# Mutating a nanobody against a Wolbachia toxin

The surface that this nanobody covered on its target, a putative addiction module toxin from an unclassified Wolbachia, spanned several strands, an adjoining loop and a helical edge. It combined a hydrophobic patch of leucine, valine and tyrosine with numerous positively charged arginines and lysines.

Target sequence: MEPKEYKIKFLESVDKKDLPRIPKKERETIKKAIAERLKTDPANRGEALRYGLKGYRRLKVGKCRVVYQINVIQYLVTVVSIKYRKDVYKKKIKSV

Starting nanobody: DVQLVESGGGLVHPGGSLRLSCAASGRTSDLDAMGWFRQAPGKDREFVAAIILFINKAYYADSVQGRFTISRDNDKNSVYLQMNSLKPEDTAVYYCAAIEEVDDLSIPGQYDYWGRGTQVTVSS

The two are predicted to dock like this:
């Protein structure tokens, strides 16, 4: 018995702005990884965004930070942002 | 990488209004959010308002809710803080700030970039 699967949709802005910033070689692999991670039980993936962003979650997929929204009635996940971090050794040091 | 420049501060009487602007330049496409903090003499920096750029949703501190409105232009390079019904307690240096990876909008240490600040004084 397979778990209930969600359809994965990417916002137009993700397709036009976010994905083109990812190296072409990694682009399809990242989309496939996102869809695979979120197709089942997306409400328990990643972590909820704070400060009243009800229904939005952020997930780490490789070098990407993915923000998505879930429609549990229509079994739809909408990816609203993808950030690609190519600089693997940069760290923030903030204490305030 | 990202530079933030505030403008629009000044002196205003209680009950008056001011509109602050923050122009962002550089790698602005990597930002999750932009917002405003303020700091009165002898106090810690205090969250005022922020906007999540990818969903265009605004958040406010309780002390300014209903009086202040944060907004941005269509190209996402500038944000504005409309401040109405100003009180002497609103007197502070107002800082524009931006965050690449949002987690908690209200924590100054979460913000990656800061402007130099603009003074707002509410006084008779």
């Amino acid at each position: 018995m397979e778990p209930k699967e969600y359809k994965i949709k990417f916002l137009e802005s993700v397709d036009k702005k976010d994905l083109p910033r990812i190296p072409k070689k990694e682009r399809e692999t990242i989309k496939k990884a996102i869809a695979e991670r979120l197709k089942t039980d997306p409400a328990n993936r990643g972590e909820a965004l704070r400060y009243g962003l009800k229904g939005y979650r952020r997930l780490k997929v490789g070098k990407c930070r993915v923000v998505y929204q879930i429609n549990v009635i229509q079994y739809l996940v909408t990816v609203v942002s993808i950030k690609y971090r190519k600089d693997v050794y940069k760290k923030k040091i903030k204490s305030v | 990488d990202v530079q933030l420049v505030e403008s629009g501060g000044g002196l205003v009487h209680p009950g008056g209004s001011l509109r602050l602007s923050c122009a962002a330049s550089g790698r602005t496409s990597d930002l999750d959010a932009m917002g405003w903090f303020r700091q009165a003499p002898g106090k810690d920096r205090e969250f005022v308002a922020a906007i999540i750029l990818f969903i265009n949703k605004a958040y406010y501190a309780d002390s300014v809710q209903g009086r202040f409105t944060i907004s941005r232009d269509n190209d996402k390079n500038s944000v504005y803080l409309q401040m109405n019904s100003l009180k002497p307690e609103d007197t502070a240096v107002y800082y524009c700030a931006a965050i690449e990876e949002v987690d908690d909008l209200s924590i100054p240490g979460q913000y990656d970039y800061w402007g130099r600040g603009t003074q707002v004084t509410v006084s008779s």

All structures and effects described here came from computation, and none was measured experimentally. Residues are numbered sequentially along each chain, without an antibody numbering scheme.

At the start, the nanobody's CDR1 loop reached target Arg21 and Lys83. CDR2 lay against target Leu53, Tyr56, Val67 and Val80, while CDR3 met target Arg50, Tyr51, Arg58, Arg65 and the C-terminal tail. Each candidate was made from the best design so far, the incumbent, and compared with it.

## Candidate 1: Ile55Glu

Ile55Glu, in CDR2, was predicted to be harmful. The isoleucine had rested against target Tyr56, whereas the glutamate variant could not be placed reliably on the target. A plausible reason is the cost of drawing a charged group out of water and into a hydrophobic contact. The starting design remained the incumbent.

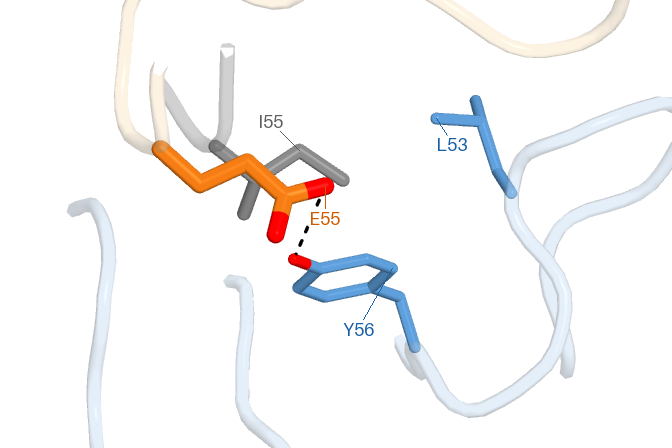
Ile55Glu beside target Leu53 and Tyr56, with the old side chain in gray, the new one in orange and target residues in blue. These views use one predicted model apiece and draw its polar contacts as dashes; the text counts only contacts that most of the models share.

## Candidate 2: Leu31Ser

With Leu31Ser in CDR1, predicted binding was about the same, and leucine stayed. Both residues made a backbone hydrogen bond to target Lys83, suggesting that the side chain mattered little to this contact.

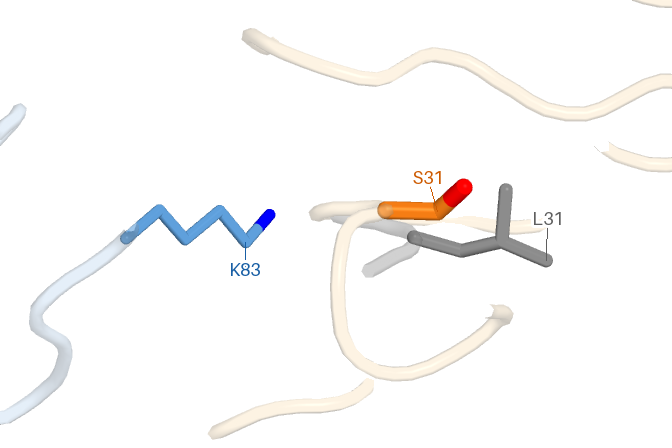
Leu31Ser next to target Lys83.

## Candidate 3: Asp103Phe and Leu105Gly

The CDR3 pair Asp103Phe and Leu105Gly strengthened predicted binding, and this candidate became the incumbent. Binder position 103 exchanged a salt bridge with target Arg50 for packing against Leu49 and Arg50, plus a hydrogen bond between its backbone and that of Arg50. Binder position 105 lost its contact with target Tyr51.

The nanobody also shifted: its Glu101 gained a salt bridge with target Arg85, and its Tyr59 lost a hydrogen bond to the backbone of target Gly52. The aromatic ring may have suited the target loop's nonpolar atoms while glycine let CDR3 settle, but neither mutation was tested alone.

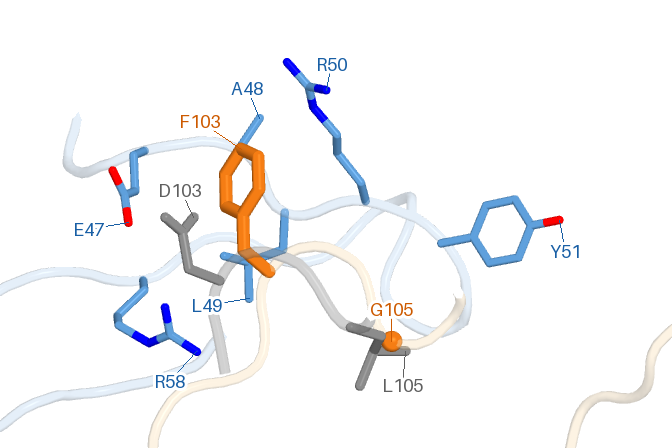
Asp103Phe and Leu105Gly with target Glu47 through Tyr51 and Arg58.

## Candidate 4: Gln110Glu

Gln110Glu, in CDR3, was predicted to be helpful and was carried forward. The glutamine had no lasting target contact in the incumbent, and the glutamate only grazed target Lys94, while binder Ser29 stopped packing against target Arg21. These contacts hardly explain the gain, though longer-range attraction to a basic target might.

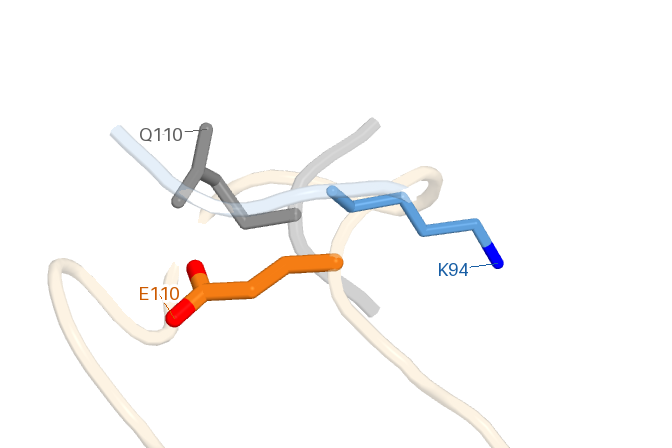
Gln110Glu near target Lys94.

## Candidate 5: Gly109Gln

The neighboring CDR3 mutation Gly109Gln was predicted to be harmless but offered no advantage. Neither residue engaged the target consistently, and the incumbent kept its glycine.

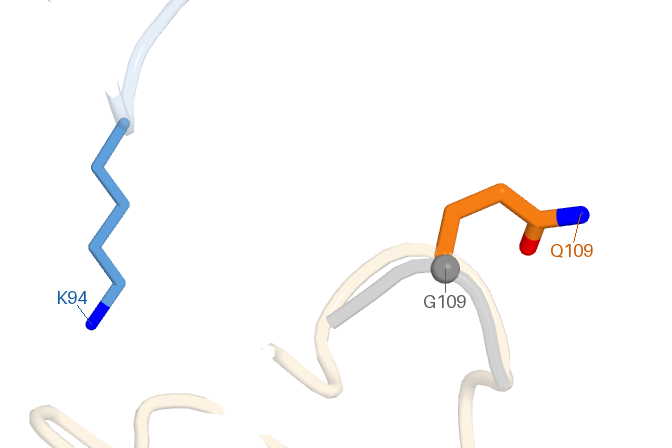
Gly109Gln with target Lys94.

## Candidate 6: Gly109Arg

Predicted binding was far weaker with Gly109Arg, which was discarded. The glycine had no persistent contact to lose, and the variant had no dependable binding mode, so contacts cannot explain the result. Since glutamine had been tolerated, arginine's greater length or its positive charge near a basic surface may have been responsible.

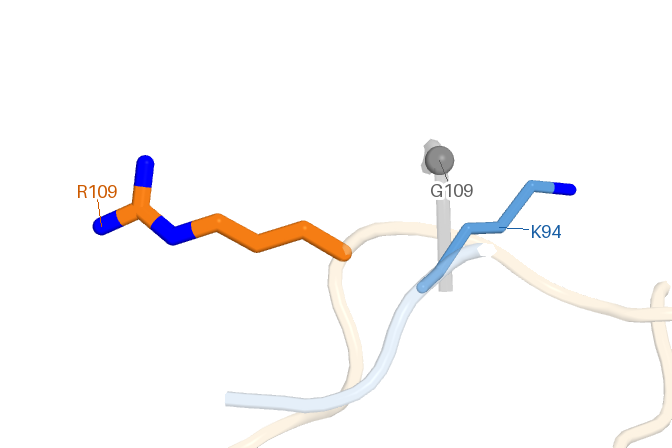
Gly109Arg laid onto the incumbent's pose, with target Lys94.

## Candidate 7: Ser29Tyr and Asp104Ile

Together, Ser29Tyr in CDR1 and Asp104Ile in CDR3 were predicted to be very harmful. The serine had hydrogen-bonded to target Arg21; the tyrosine lay against that arginine and bonded to target Asp18 instead. Binder position 104 moved its packing from target Tyr51 to Arg50.

As the pose shifted, binder Phe54 and Val102 lost contact with target Leu53, and binder Lys57 lost its hydrogen bond to the backbone of target Gly52. New packing of binder Tyr59 on target Leu53 and binder Phe103 on target Arg58 apparently did not compensate. The damage could not be assigned to either mutation, and both were dropped.

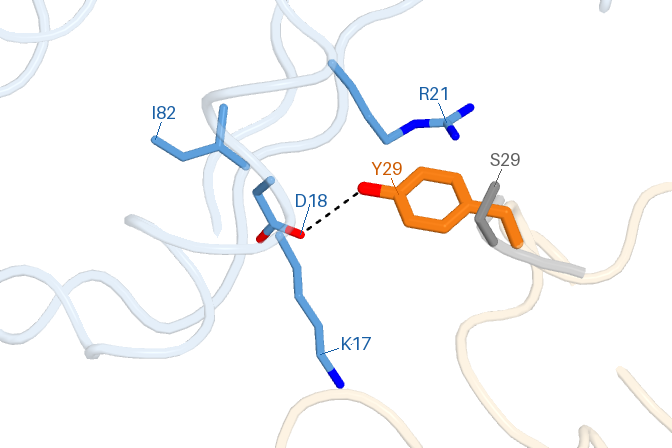
Ser29Tyr among target Lys17, Asp18, Arg21 and Ile82.

## Candidate 8: Asp104Glu

Asp104Glu made predicted binding much weaker and was not kept. The aspartate had sat against target Tyr51, but no trustworthy pose emerged with glutamate. Because the charge was preserved, this part of CDR3 seemed sensitive to side-chain length or shape.

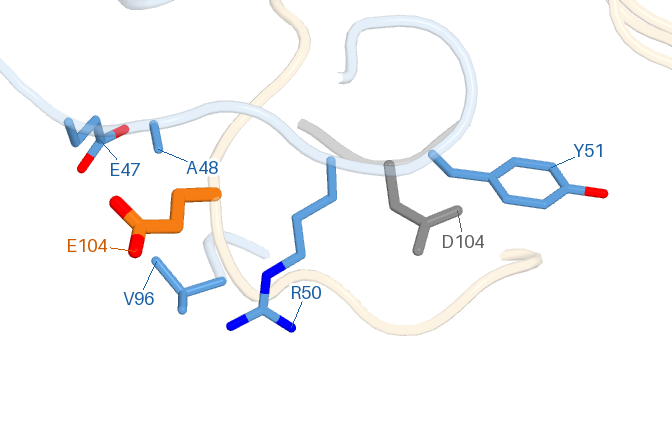
Asp104Glu laid onto the incumbent's pose, with target Glu47, Ala48, Arg50, Tyr51 and Val96.

## Candidate 9: Ser29Gln

Back in CDR1, Ser29Gln left predicted binding essentially unchanged. The serine's hydrogen bond to target Arg21 gave way to a backbone hydrogen bond and packing with the same arginine. This looked like an even trade between neutral polar residues, and the incumbent stood.

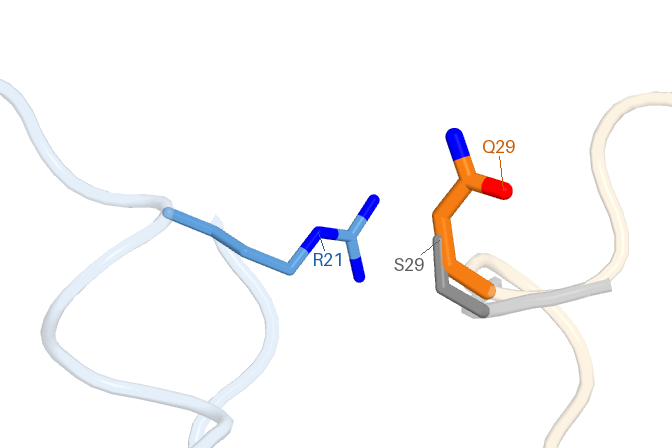
Ser29Gln beside target Arg21.

## Candidate 10: Gly109Phe

Gly109Phe was predicted to be severely harmful, so glycine stayed. With no stable contact before and an uncertain placement afterward, the cause could only be inferred. Phenylalanine is uncharged, so repulsion could not account for both this result and arginine's. Perhaps this CDR3 position had room for glutamine but not for larger side chains.

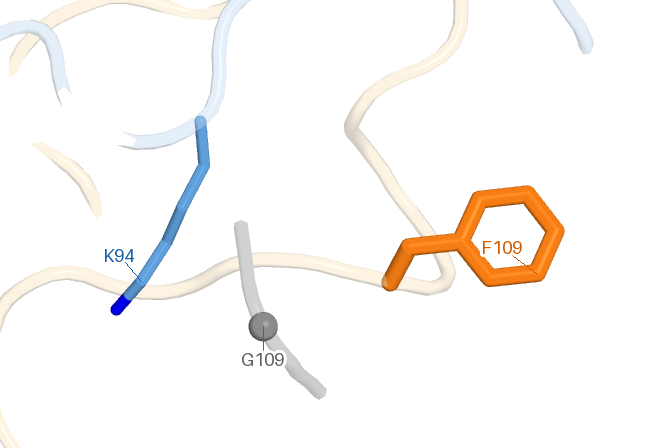
Gly109Phe superimposed on the incumbent's pose, with target Lys94.

## Candidate 11: Asp104Lys

With Asp104Lys, predicted binding was far weaker, and the incumbent was retained. The aspartate's contact with target Tyr51 was replaced by a complex too uncertain to interpret. Reversing the charge near target Arg50 may have hurt, although the glutamate result suggested that geometry mattered too.

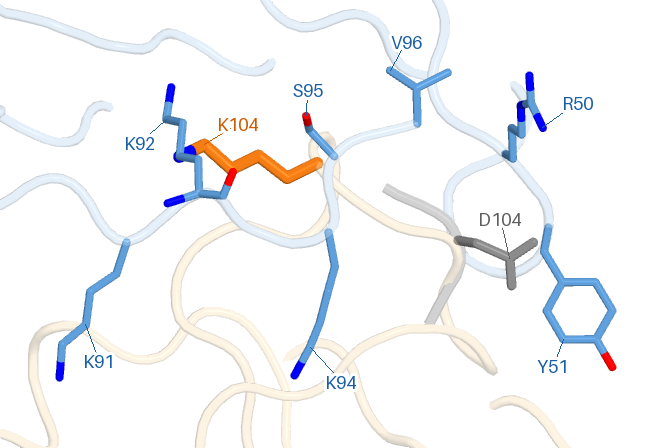
Asp104Lys laid onto the incumbent's pose, with target Arg50, Tyr51 and tail residues including Lys91, Lys92 and Lys94.

## Candidate 12: Glu101Val

Glu101Val, in CDR3, weakened predicted binding and was set aside. The glutamate had packed against target Arg58 and formed salt bridges with Arg58 and Arg85, whereas valine only brushed Arg58. Binder Asp32 also lost its salt bridge with target Arg58. The likely cost was leaving these arginines without acidic partners.

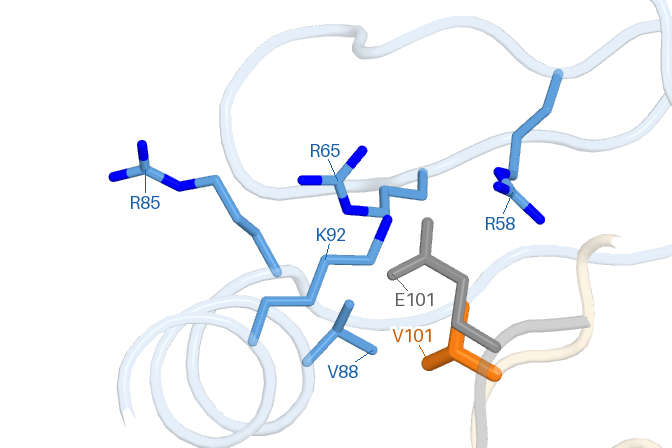
Glu101Val with target Arg58, Arg65, Arg85, Val88 and Lys92.

## Candidate 13: Glu101Asp

Glu101Asp, at the same position, gave stronger predicted binding and a new incumbent. The shorter acid kept the salt bridge with target Arg58 and paired with Arg65 in place of Arg85. Binder Asp32 switched from target Arg58 to Arg65, binder Phe103 gained packing on target Arg58, and binder Asp104 gained it on target Arg50. Binder Val102 lost its backbone hydrogen bond to target Arg58. Holding the same charge closer to the backbone probably let the surrounding residues fit better.

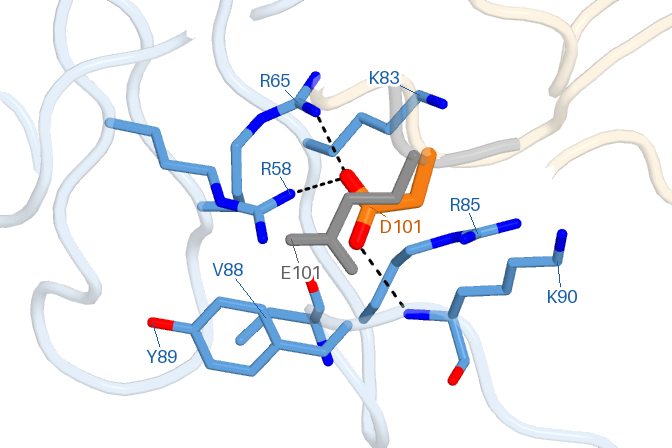
Glu101Asp among target residues including Arg58, Arg65, Lys83 and Arg85.

## Candidate 14: Asp30Glu and Asp101Glu

Combining Asp30Glu in CDR1 with Asp101Glu in CDR3 was predicted to be harmful. Binder position 30 kept its backbone hydrogen bond to target Lys83 but moved its salt bridge from target Arg21 to Arg85. Binder Glu101 paired with target Arg58, but neither it nor binder Asp32 still bridged to target Arg65. At target Arg58, binder Phe103 lost its packing and binder Val102 regained its backbone hydrogen bond.

Undoing the previous mutation could be explanation enough, leaving the effect of Asp30Glu unresolved. Both aspartates stayed.

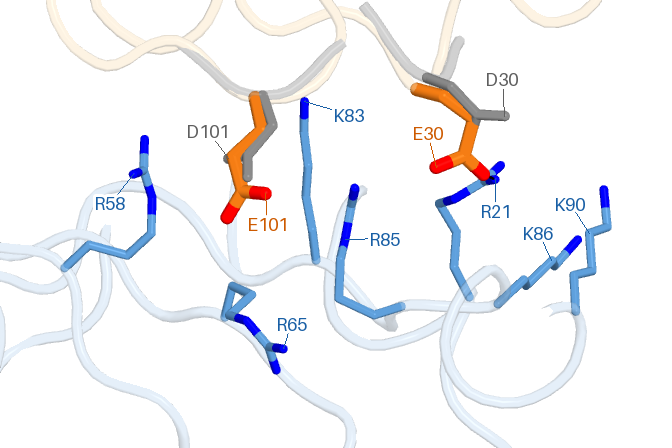
Asp30Glu and Asp101Glu with target residues including Arg21, Arg58, Arg65, Lys83 and Arg85.

## Candidate 15: Lys57Arg

Predicted binding was stronger with Lys57Arg in CDR2, and the mutation joined the incumbent. The lysine had hydrogen-bonded to the backbone of target Gly52, while arginine reached the backbones of both Gly52 and Lys54. Binder Ile52 also came to rest against target Gly52. Arginine's broad guanidinium group can donate hydrogen bonds in several directions, which probably suited this loop's exposed carbonyls.

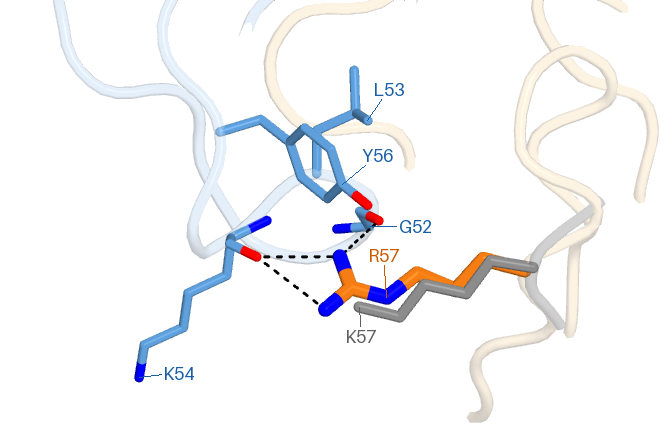
Lys57Arg beside target Gly52, Leu53, Lys54 and Tyr56.

## Candidate 16: Ser29Asn and Asp101Thr

Ser29Asn in CDR1 and Asp101Thr in CDR3 together weakened predicted binding greatly, and neither was kept. The asparagine made only glancing contact with target Arg21, where serine had hydrogen-bonded. The threonine merely skimmed target Arg65 and Val88, giving up the salt bridges with Arg58 and Arg65.

Binder Asp32 also lost its bridge to target Arg65, binder Asp104 moved its packing from target Arg50 to Tyr51, and binder Val102 recovered its backbone hydrogen bond to target Arg58. Harm from removing the acid would agree with Glu101Val, but the asparagine may have contributed.

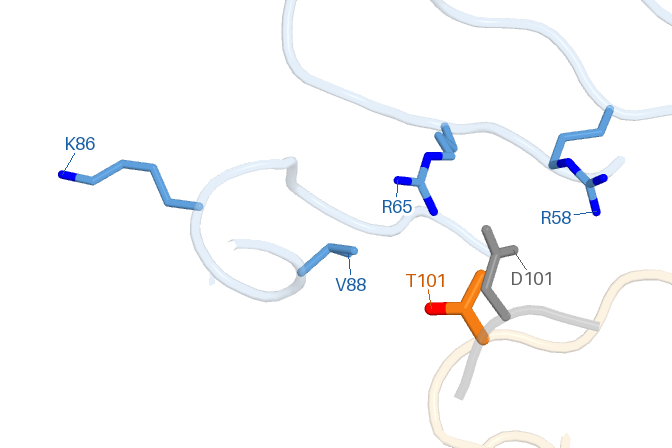
Asp101Thr with target Arg58, Arg65, Lys86 and Val88.

## Candidate 17: Asp104Ser

The CDR3 mutation Asp104Ser was predicted to be highly harmful and was rejected. The aspartate had packed against target Arg50 and shared a backbone-to-backbone hydrogen bond with target Gly52; serine scarcely reached target Glu47 and Arg50. The nanobody shifted, bringing its Phe103 against target Arg57 and Val67. Meanwhile binder Asp30 lost its bonds to target Arg21 and Lys83, and binder Asp32 its salt bridge with target Arg65. These losses in CDR1 suggested that Asp104 helped orient the whole binder.

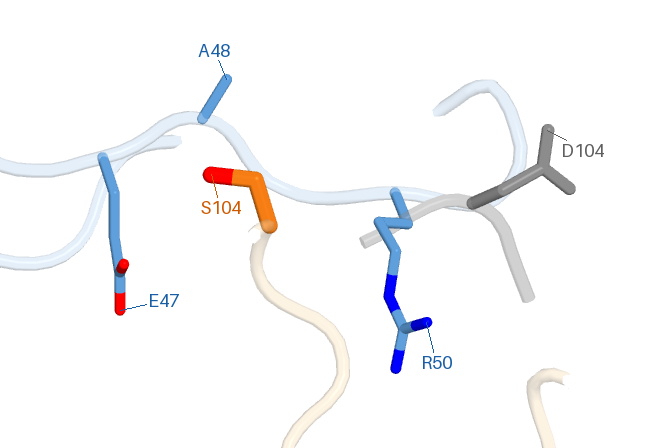
Asp104Ser with the old binder laid onto the new pose, beside target Glu47, Ala48 and Arg50.

## The final design

Candidate 15 was the best overall, carrying Lys57Arg, Glu101Asp, Asp103Phe, Leu105Gly and Gln110Glu. Its predicted binding was far stronger than that of the starting nanobody, and its interface was modelled with confidence.

Final nanobody: DVQLVESGGGLVHPGGSLRLSCAASGRTSDLDAMGWFRQAPGKDREFVAAIILFINRAYYADSVQGRFTISRDNDKNSVYLQMNSLKPEDTAVYYCAAIEDVFDGSIPGEYDYWGRGTQVTVSS

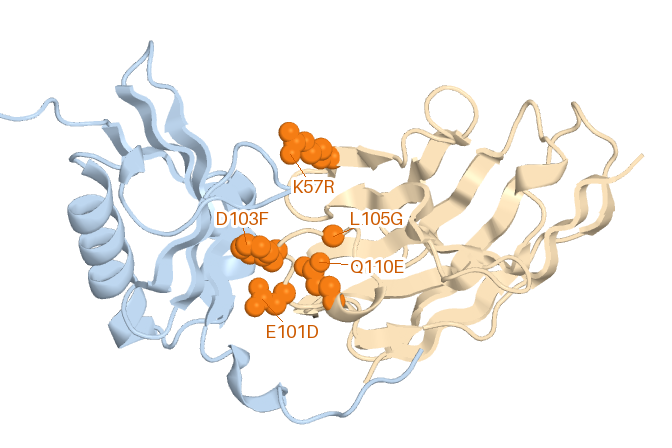
The final complex, with the target in pale blue, the binder in pale orange and side chains that differ from the start as orange spheres.

## What this target wants from a binder

The predictions favored acidic side chains facing the target's basic residues. Binder Asp30 paired with target Arg21, Asp32 with target Arg65 and Lys83, and Asp101 with target Arg58 and Arg65. Reach mattered as well as charge: aspartate was preferred to glutamate at binder position 101, and to every replacement tried at 104. Glutamate was also favored at the peripheral position 110.

Hydrophobic binder residues Ile52, Phe54, Ile55 and Val102 covered the patch formed by target Leu53, Tyr56, Val67 and Val80, although only position 55 was probed. Along the target loop, the predictions favored binder Phe103 together with Gly105, and an arginine at binder position 57 to bond with the target backbone.

They argued against glutamate at binder position 55, removal of the acid at 101, replacement of Asp104, and residues as large as arginine or phenylalanine at 109, even though the glycine there had no lasting hold on the target. Glutamine at 29 and serine at 31 were tolerated without predicted gain.